# Side-chain preferences at a helical and loop surface of a carboxymuconolactone decarboxylase family protein

## The starting design and how it sits

The target is a carboxymuconolactone decarboxylase family protein from Nevskiaceae, and the sequence used may be one domain of it.

Target sequence: MSRYDRKKGVEVFNEVYCGKVPLPAEEGQSPFLDYMLETLFGTLWADETLSIRDRRLLLIGAIAAQGDPTTLTIQLRSALLRGELTPAQLDAVAVFLTQYVGYPKGSQLFTVCNSVKAEAPQK

The binder is a 91-residue minibinder.

Starting design: SNYLDEFMASDDDEEKLEILKEAIEDTEEAKADNKDDAEIKELANQLLNFLYNFFFPIMFAGSAGLDSAEIEAEVEEAKEIAQELRDALNQ

This is the structural model for those sequences.
């Protein structure tokens, strides 16, 4: 398998974000996004040594420490839509990570968890 | 359309992302529907470059660190491109 496969990167990207995030239809529109698709998604996210769920949990932890609610929302919404995490598990993530990132950032994570749970409890 | 005015008027990052997503989807469709028109293709590519360059940084890092004066200048340039694209599509 090619290590830098943009087409594979698009497939994995759409799996990770549930097809909800637009990508350039053609290669070359954005070299920044082409490298992201080839490397981050086509190689790293595609590497099954860690599952998508495991990589998502790592990413949620990293983003929670930075405190950006927009990027937390995207990950937590995707985790629910894909069935990677249950609503109870989102609560557990927020409780656990608060002990490491502190209550200001942990409260932000908790608020985002509640918001995405309220959007559309799907079957 | 007025997507760029809506984008600038919004102070909610999720709303900004939805506005940009709609603009991206419409511009990609216009490009695909007119791929034999070099002017439309070039204008669509320029507009898409702007739209993606705001979408992904906001998606990954939020809008809080963006320079508001630089954003205004880039949006004004993109509005000119969007108007030229609309004019070309109506010919």
């Amino acid at each position: 398998m090619s290590r830098y496969d943009r087409k594979k990167g698009v497939e994995v990207f759409n799996e990770v974000y549930c097809g909800k995030v637009p990508l350039p239809a053609e290669e070359g529109q954005s070299p920044f996004l082409d490298y992201m698709l080839e490397t981050l998604f086509g190689t790293l996210w595609a590497d099954e040594t860690l599952s998508i769920r495991d990589r998502r949990l790592l990413l949620i932890g990293a983003i929670a420490a930075q405190g950006d609610p927009t990027t937390l929302t995207i990950q937590l919404r995707s985790a629910l839509l894909r069935g990677e995490l249950t609503p109870a598990q989102l609560d557990a993530v927020a409780v656990f990570l608060t002990q490491y990132v502190g209550y200001p950032k942990g409260s932000q994570l908790f608020t985002v968890c509640n918001s995405v749970k309220a959007e559309a409890p799907q079957k | 359309s007025n997507y760029l005015d809506e984008f600038m008027a919004s102070d909610d990052d999720e709303e900004k992302l939805e506005i940009l997503k709609e603009a991206i989807e419409d511009t990609e469709e216009a490009k695909a529907d007119n791929k034999d028109d070099a002017e439309i293709k070039e204008l669509a590519n320029q507009l898409l470059n702007f739209l993606y360059n705001f979408f992904f940084p906001i998606m990954f890092a939020g809008s809080a660190g963006l320079d508001s004066a630089e954003i205004e200048a880039e949006v004004e340039e993109a509005k000119e491109i969007a108007q030229e694209l609309r004019d070309a599509l109506n010919q």

The structures here are modelled and the binding outcomes are computed; however reasonable they look, none has been measured.

The starting design lays helix 2 and helix 3 against the target. Helix 3 supplies most of the hydrophobic contact: F55, F56 and M59 cover a patch that includes the target's F13, Y17, V21, L23, L33 and I74, while F60 rests on the target's M36. Y52 hydrogen-bonds to the backbone of the target's L23 and sits among its neighbors. Helix 2 is more polar. D13 hydrogen-bonds to the target's T70, E14 pairs with R77, K21 and E28 reach the backbones of K20 and A25, and K31 pairs with E26. I24 leans on the target's P22.

## Early helix 2 and the helix 3 aromatics

The first design combines D13P + L17M, both early in helix 2. D13 hydrogen-bonds to the target's T70 and rests against it; L17 makes only light contact with T70 and I74. The pair outperforms the starting design in silico and becomes the best design so far. P13 keeps its contact with T70 without the hydrogen bond, and M17 now sits firmly against I74. The added hydrophobic contact may help, though the two substitutions cannot be separated.

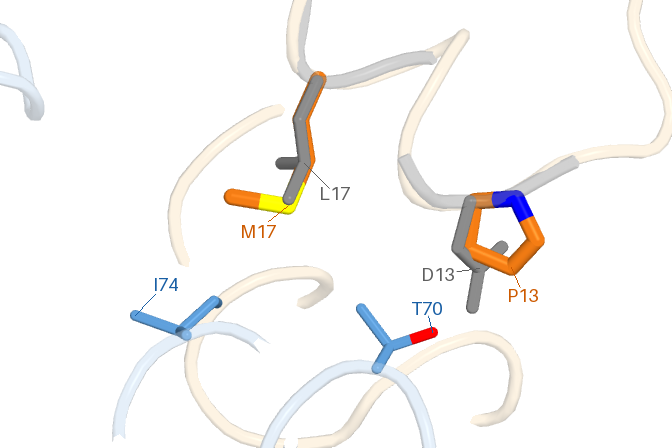
Close-up of D13P + L17M near the target's T70 and I74, with old side chains in gray, new ones in orange and target residues in blue. These views use one predicted model apiece and draw its polar contacts as dashes; the text follows the consensus of the predictions, so the two can differ.

The next design carries F55Y + F56Y. F55 lies on the target's V21 and P22, and F56 on F13, V21 and L33. This double substitution is predicted to boost binding, and it is carried forward. Both tyrosines keep those contacts, and Y56 adds a hydrogen bond to the backbone of P22. A likely reason is that tyrosine stays aromatic while offering a polar group.

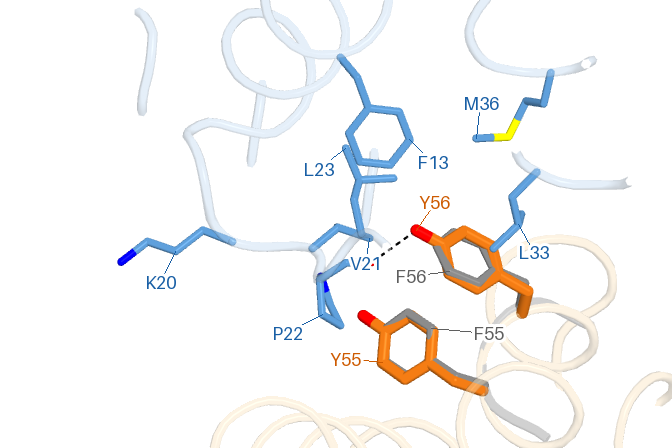
Close-up of F55Y + F56Y with the target's F13, K20, V21, P22, L23, L33 and M36.

Y55H + S63D follows. Y55 covers the target's V21 and P22, while the backbone of S63, at the start of helix 4, hydrogen-bonds to D68. In silico, this design underperforms the best design so far by a wide margin and is dropped. H55 has little hold on V21 and P22, and D63 loses the backbone bond. The aspartate also brings a negative charge near the target's own D68, which probably does not help.

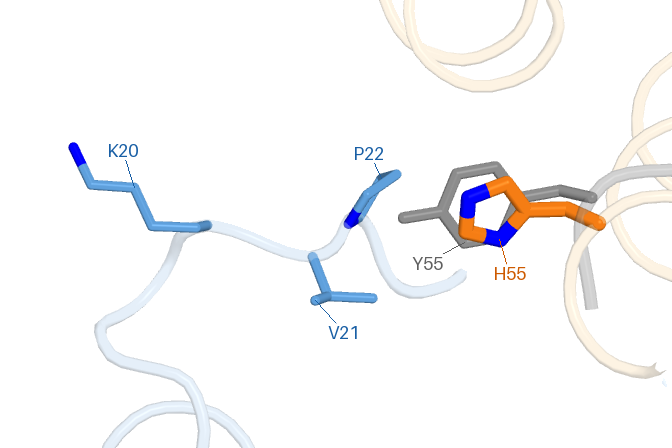
Close-up of Y55H with the target's K20, V21 and P22.

## Helix 3 and the loop that follows it

N49Y + I58S changes two helix 3 residues with light contacts: N49 near the target's Q29, and I58 near T70 and T71. The design is predicted to diminish binding greatly, so the best design so far stands. Y49 and S58 touch the same residues just as lightly, but P13, M17 and L48 lose their contacts with T70, I74 and Q29. Replacing a greasy side chain with a small polar one at 58 may contribute; the direct contacts alone do not explain the size of the drop.

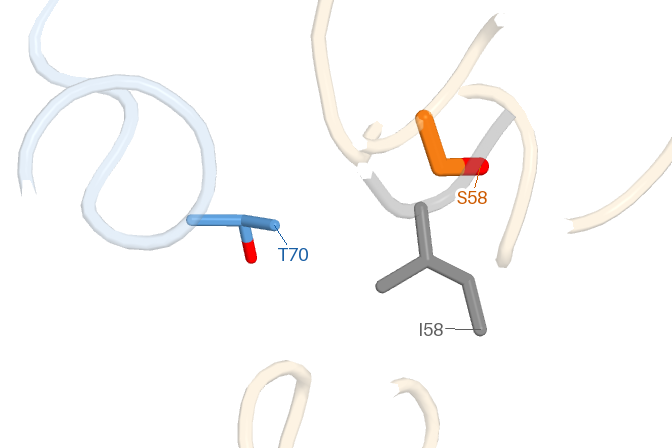
Close-up of I58S with the target's T70.

E14D + F60M pairs a helix 2 position with one late in helix 3. E14 forms a salt bridge with the target's R77, though it also lies near the like-charged E119; F60 rests on M36. This design underperforms in silico, and neither substitution is kept. D14 has only slight contact with T70 and T73, and M60 only slight contact with M36 and T71. Both positions give up their main contacts, a plausible cause whose shares remain unknown.

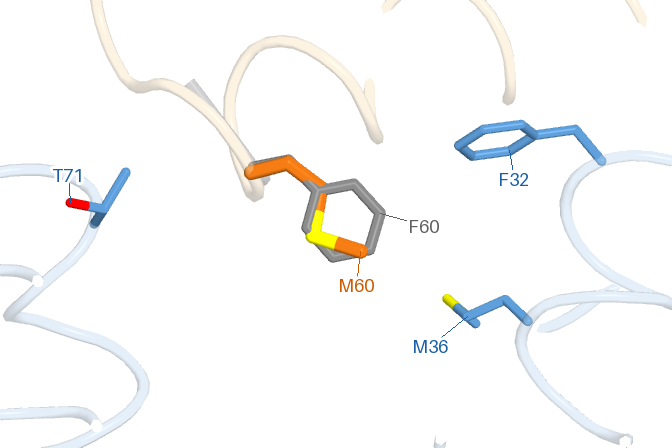
Close-up of F60M with the target's F32, M36 and T71.

A61Y + G62K enlarges two small residues where helix 3 runs into the loop. A61 lies close to the target's D68 and T71, and G62 close to D68, T70 and T71, both with light contact. Predicted binding falls steeply, and the best design so far is unchanged. The model no longer places the binder reliably, so no new contacts can be read. Bulk where the two chains run close together is a likely problem.

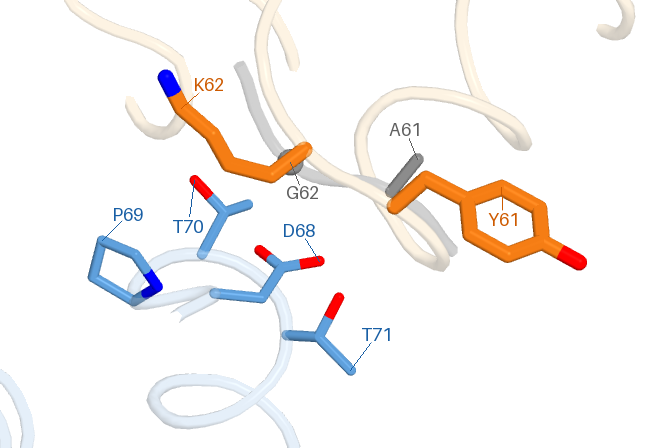
Close-up of A61Y + G62K with the target's D68, P69, T70 and T71.

F60G + G62R removes one large side chain and adds another. F60 rests on the target's M36, and G62 lies near D68, T70 and T71. The design underperforms in silico by a large margin and is set aside. Its placement is also unreliable. Losing an aromatic ring and adding a long side chain could each be harmful, and this pair does not tell them apart.

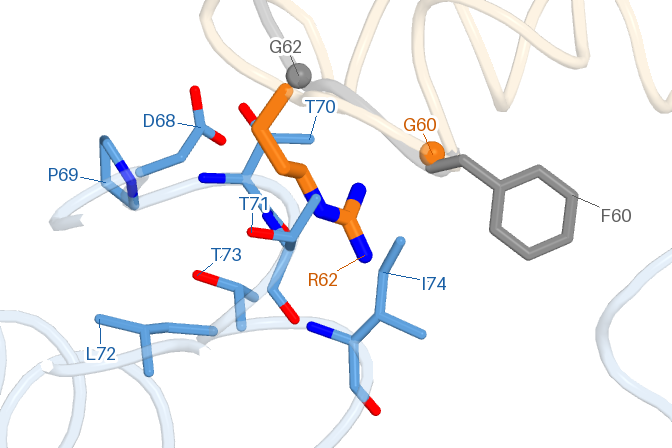
F60G + G62R laid onto the earlier design's pose, with the target's D68, P69, T70, T71, L72, T73 and I74.

## The polar and proline-facing side of helix 2

E14Q + E28D alters two acidic residues. E14 pairs with the target's R77, and E28 hydrogen-bonds to the backbone of A25. Together the substitutions are predicted to diminish binding, and the best design so far is retained. Q14 rests on T73 but no longer pairs with R77, while D28 has no lasting contact. Aspartate's shorter side chain probably fails to reach. Elsewhere, Y56 gains M36, but L48 and Y52 lose Q29.

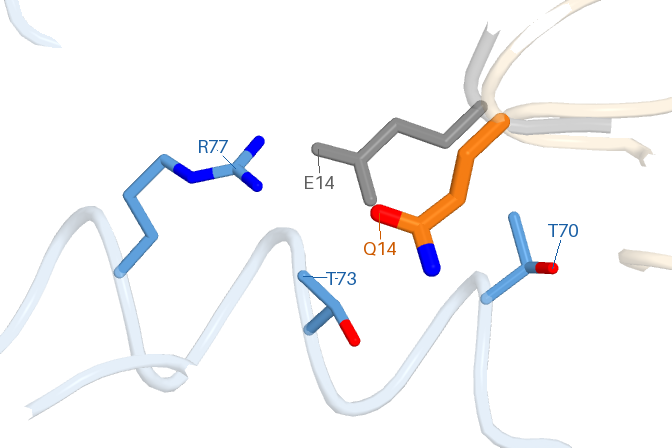
Close-up of E14Q with the target's T70, T73 and R77.

K21A + I24W works around the target's P22. K21 hydrogen-bonds to the backbone of K20 and lies on P22, which I24 also covers. Here the design underperforms the best design so far by a wide margin. A21 has no lasting contact, whereas W24 spreads over P22, L23 and P24. That wider contact does not compensate, perhaps because the lysine's bond is gone and N45, L48 and Y52 also lose contacts.

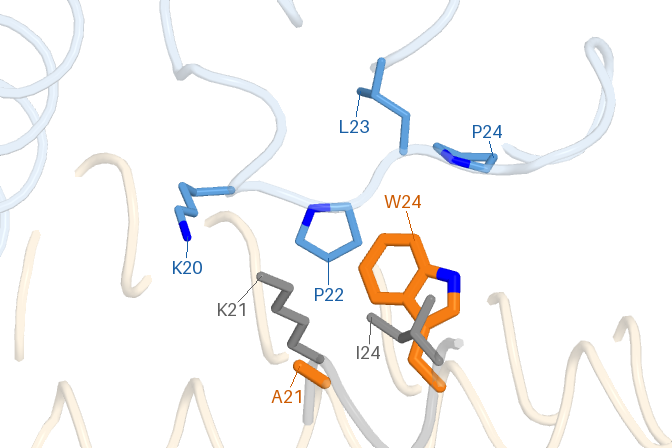
Close-up of K21A + I24W with the target's K20, P22, L23 and P24.

## Helix 3 edges and the start of helix 4

N49H + I58L tries other side chains beside the target's Q29 and beside T70 and T71, where N49 and I58 make light contact. The design performs on a par with the best so far in silico, so it is not carried forward. H49 and L58 touch the same residues lightly. Leucine keeps position 58 hydrophobic, which fits the even result. The backbone bond from S63 to D68 disappears at no evident predicted cost.

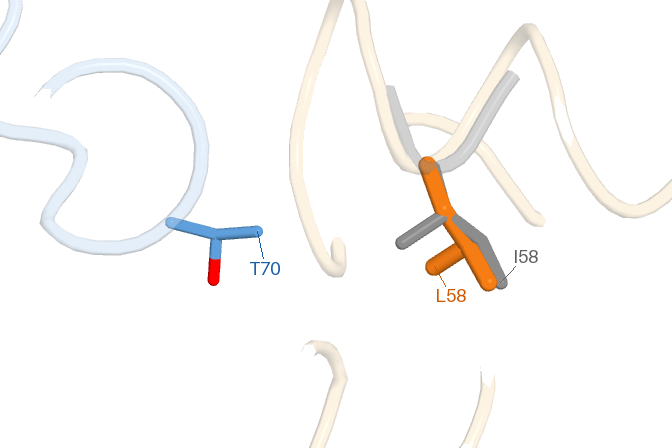
Close-up of I58L with the target's T70.

L48P + G62K is next. L48 lies on the target's Q29, and G62 sits near D68, T70 and T71. Binding is predicted to be greatly diminished, and the parent design stays in place. No reliable pose emerges. Proline tends to disrupt a helix when placed within it, so L48P is a likely contributor, but the lysine at 62 may matter as well.

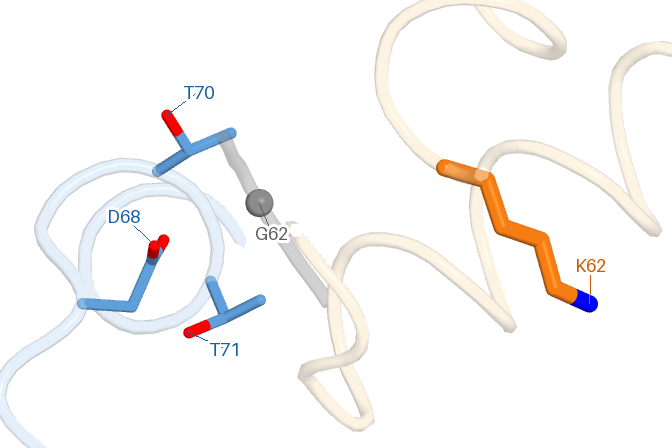
G62K laid onto the earlier design's pose, with the target's D68, T70 and T71.

N45E + S63P changes two residues that use their backbones: N45 bonds to the target's Q29, and S63 to D68. The predictions show no real change, and the best design so far remains the reference. E45 keeps the backbone bond but sits near the like-charged E26; P63 loses its bond and touches D68 and T70 lightly. The kept bond at 45 may explain why that side chain matters little.

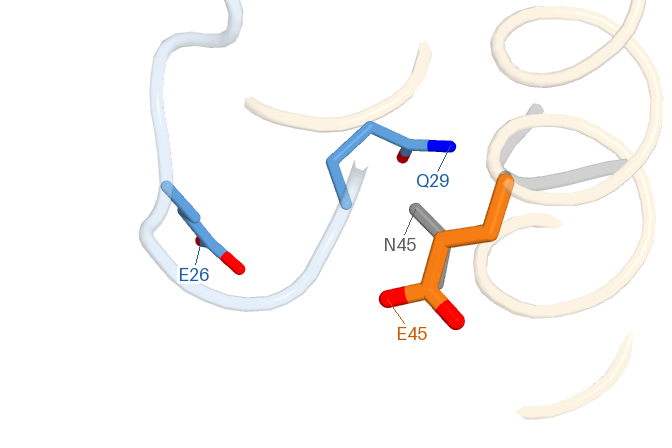
Close-up of N45E with the target's E26 and Q29.

M59I + S63N joins a central position to a peripheral one. M59 covers the target's Y17, V21 and I74, and the backbone of S63 bonds to D68. In silico this design falls far behind the best so far. I59 keeps V21 and I74 but loses Y17, and N63 loses its bond. Around them, M17 shifts from I74 to T70, and F60 from M36 to Y17. Isoleucine is shorter than methionine and probably fills the patch less well.

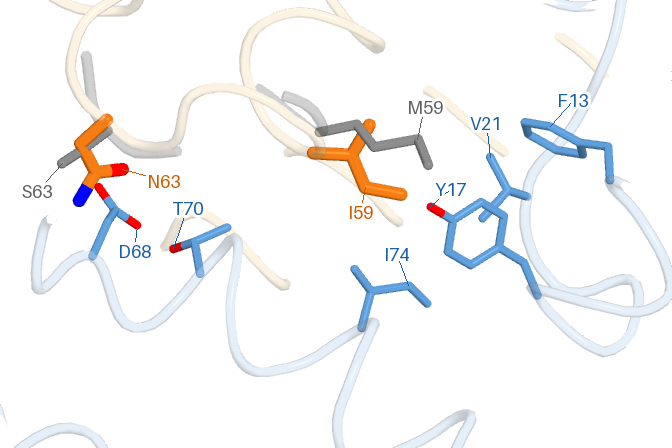
Close-up of M59I + S63N with the target's F13, Y17, V21, D68, T70 and I74.

## The hydrophobic center

Y55W + Y56W enlarges both aromatics. Y55 covers the target's V21 and P22; Y56 covers F13, V21 and L33 and hydrogen-bonds to the backbone of P22. The double substitution is predicted to diminish binding strongly and is not kept. W55 holds its contacts, and W56 even adds L23 and M36, but the hydrogen bond to P22 is lost. That loss, or the extra bulk, may be responsible; the contact gains alone would suggest otherwise.

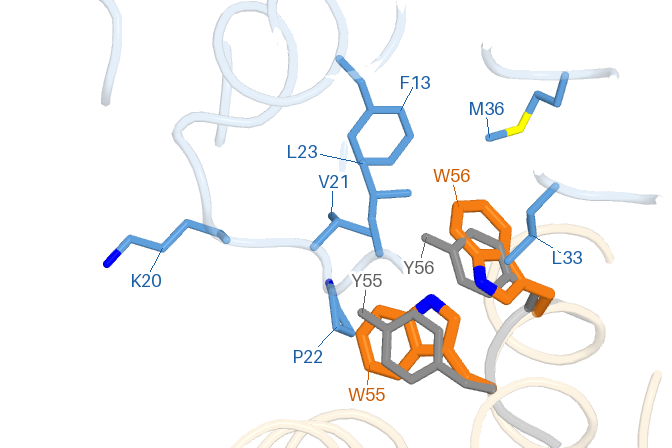
Close-up of Y55W + Y56W with the target's F13, K20, V21, P22, L23, L33 and M36.

E14L + M59F replaces an acidic residue paired with the target's R77 and a methionine lying on Y17, V21 and I74. This design outperforms its parent in silico and becomes the best design so far. L14 gives up the salt bridge but rests on T70 and T73, while F59 keeps the methionine's contacts and adds F13. F60 also gains F32, though Y52 loses P22. More hydrophobic contact is the likely reason, with credit shared between the two.

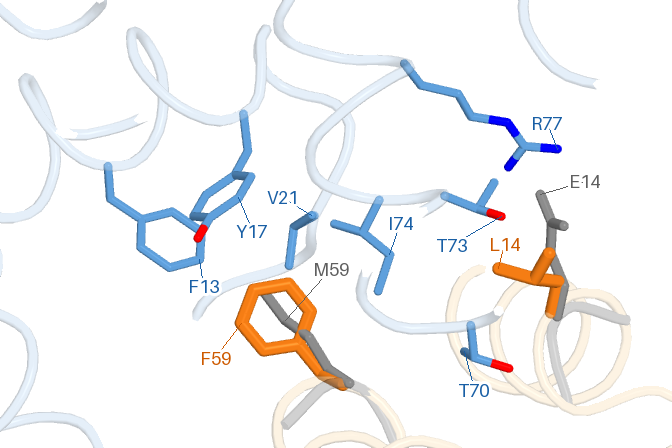
Close-up of E14L + M59F with the target's F13, Y17, V21, T70, T73, I74 and R77.

N45R + F50I touches the rim of helix 3. The backbone of N45 bonds to the target's Q29, and F50 has no lasting target contact. The result is level with the best design so far, which is kept. R45 preserves the backbone bond, and I50 still makes no target contact, which fits the even outcome. F60 does lose F32.

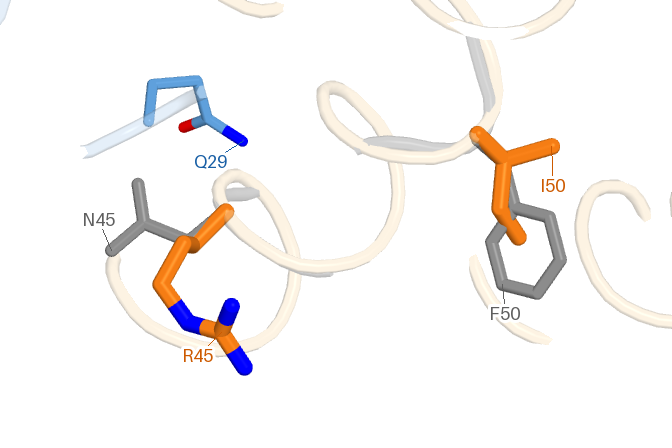
Close-up of N45R with the target's Q29, from the design that also carries F50I.

## Helix 2 and the end of helix 3

E28P + G62L pairs a helix 2 residue bonded to the backbone of the target's A25 with the glycine near D68, T70 and T71. The design underperforms by a wide margin in silico and is rejected. Its pose is unreliable. Proline cannot replace the glutamate's hydrogen bond and may disturb the helix, while leucine adds bulk at 62; either could contribute.

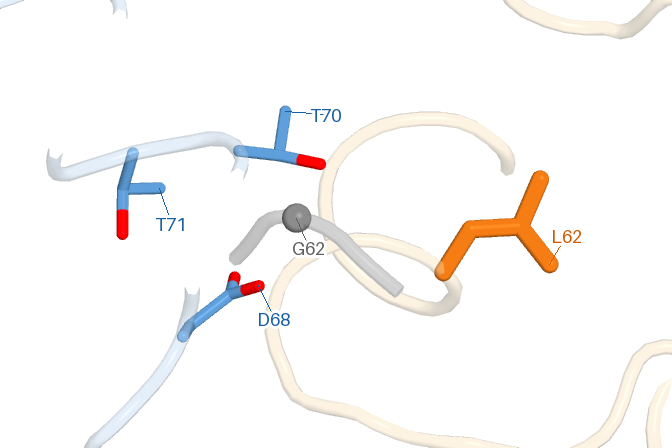
G62L laid onto the earlier design's pose, with the target's D68, T70 and T71.

I24F + E28I changes the residue covering the target's P22 and the one bonded to the backbone of A25. Binding is predicted to drop sharply, leaving the best design so far in place. F24 holds P22 and adds P24, but I28 has no lasting contact. A hydrophobic side chain cannot make the glutamate's hydrogen bond, a likely part of the loss.

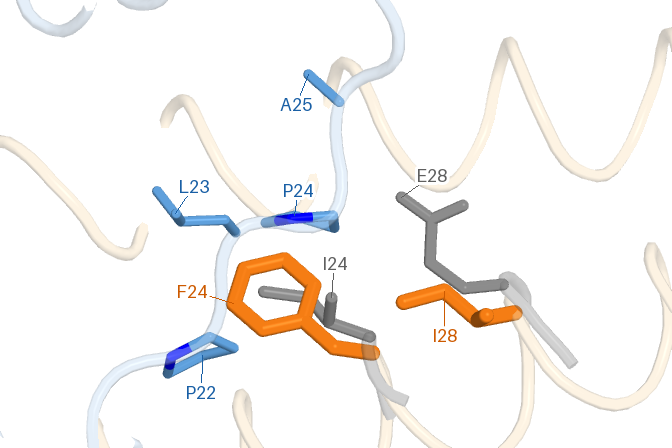
Close-up of I24F + E28I with the target's P22, L23, P24 and A25.

L48K + A61I replaces a leucine on the target's Q29 and an alanine close to D68 and T71. This design, too, is far weaker than its parent in silico. No dependable pose is obtained. Losing a hydrophobic residue at 48 and adding bulk at 61 are both plausible causes.

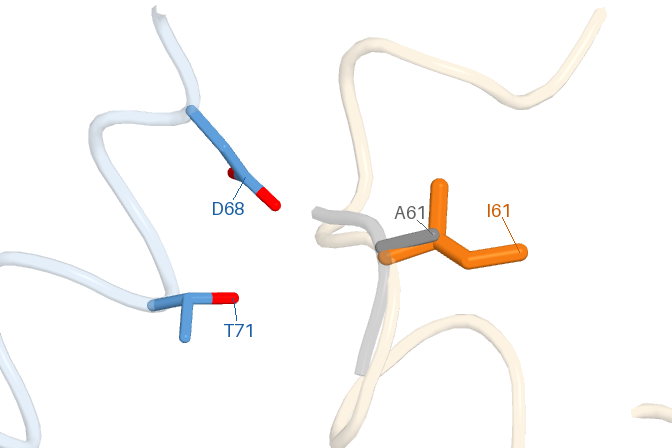
Close-up of A61I with the target's D68 and T71.

## The final design

The overall best is the design that introduced E14L + M59F, which also carries D13P, L17M, F55Y and F56Y. It is predicted to bind far better than the starting design.

Final design: SNYLDEFMASDDPLEKMEILKEAIEDTEEAKADNKDDAEIKELANQLLNFLYNFYYPIFFAGSAGLDSAEIEAEVEEAKEIAQELRDALNQ

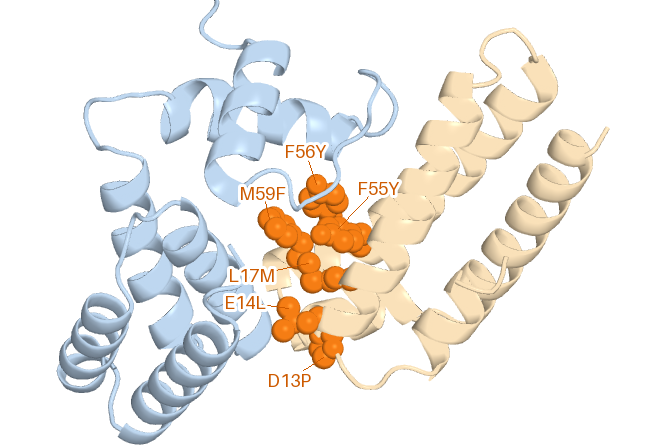
The whole final complex, with the target in pale blue, the binder in pale orange, and the side chains that differ from the start as orange spheres.

## What this target wants from a binder

The predictions favor a hydrophobic, largely aromatic helix 3. Position 59 should fill the patch around the target's F13, Y17, V21 and I74: phenylalanine appears in a better pair, isoleucine in a much worse one. Positions 55 and 56 favor tyrosine over phenylalanine, and the histidine and tryptophan variants fare badly, though always with a partner substitution. An aromatic at 60 suits the target's F32 and M36, and leucine at 48 is best left alone.

On helix 2, hydrophobic contact with the target's T70, T73 and I74 is favored through P13, L14 and M17. Leucine at 14 accompanies a gain despite the lost salt bridge; aspartate and glutamine there accompany losses. K21, I24 and E28 are best kept, since every pair altering them is predicted to be worse, though none isolates a single position.

Small residues at 61 and 62 look important: every design that enlarges either one loses a reliable pose, always alongside another change. Position 45 tolerates charged side chains while its backbone bond to the target's Q29 remains. At 63, the bond to D68 seems dispensable, but aspartate and asparagine appear only in much weaker designs. Above all, avoid proline within the helices at 48 or 28, bulk beside D68 and T71, and polar replacements in the hydrophobic center that give up its contacts.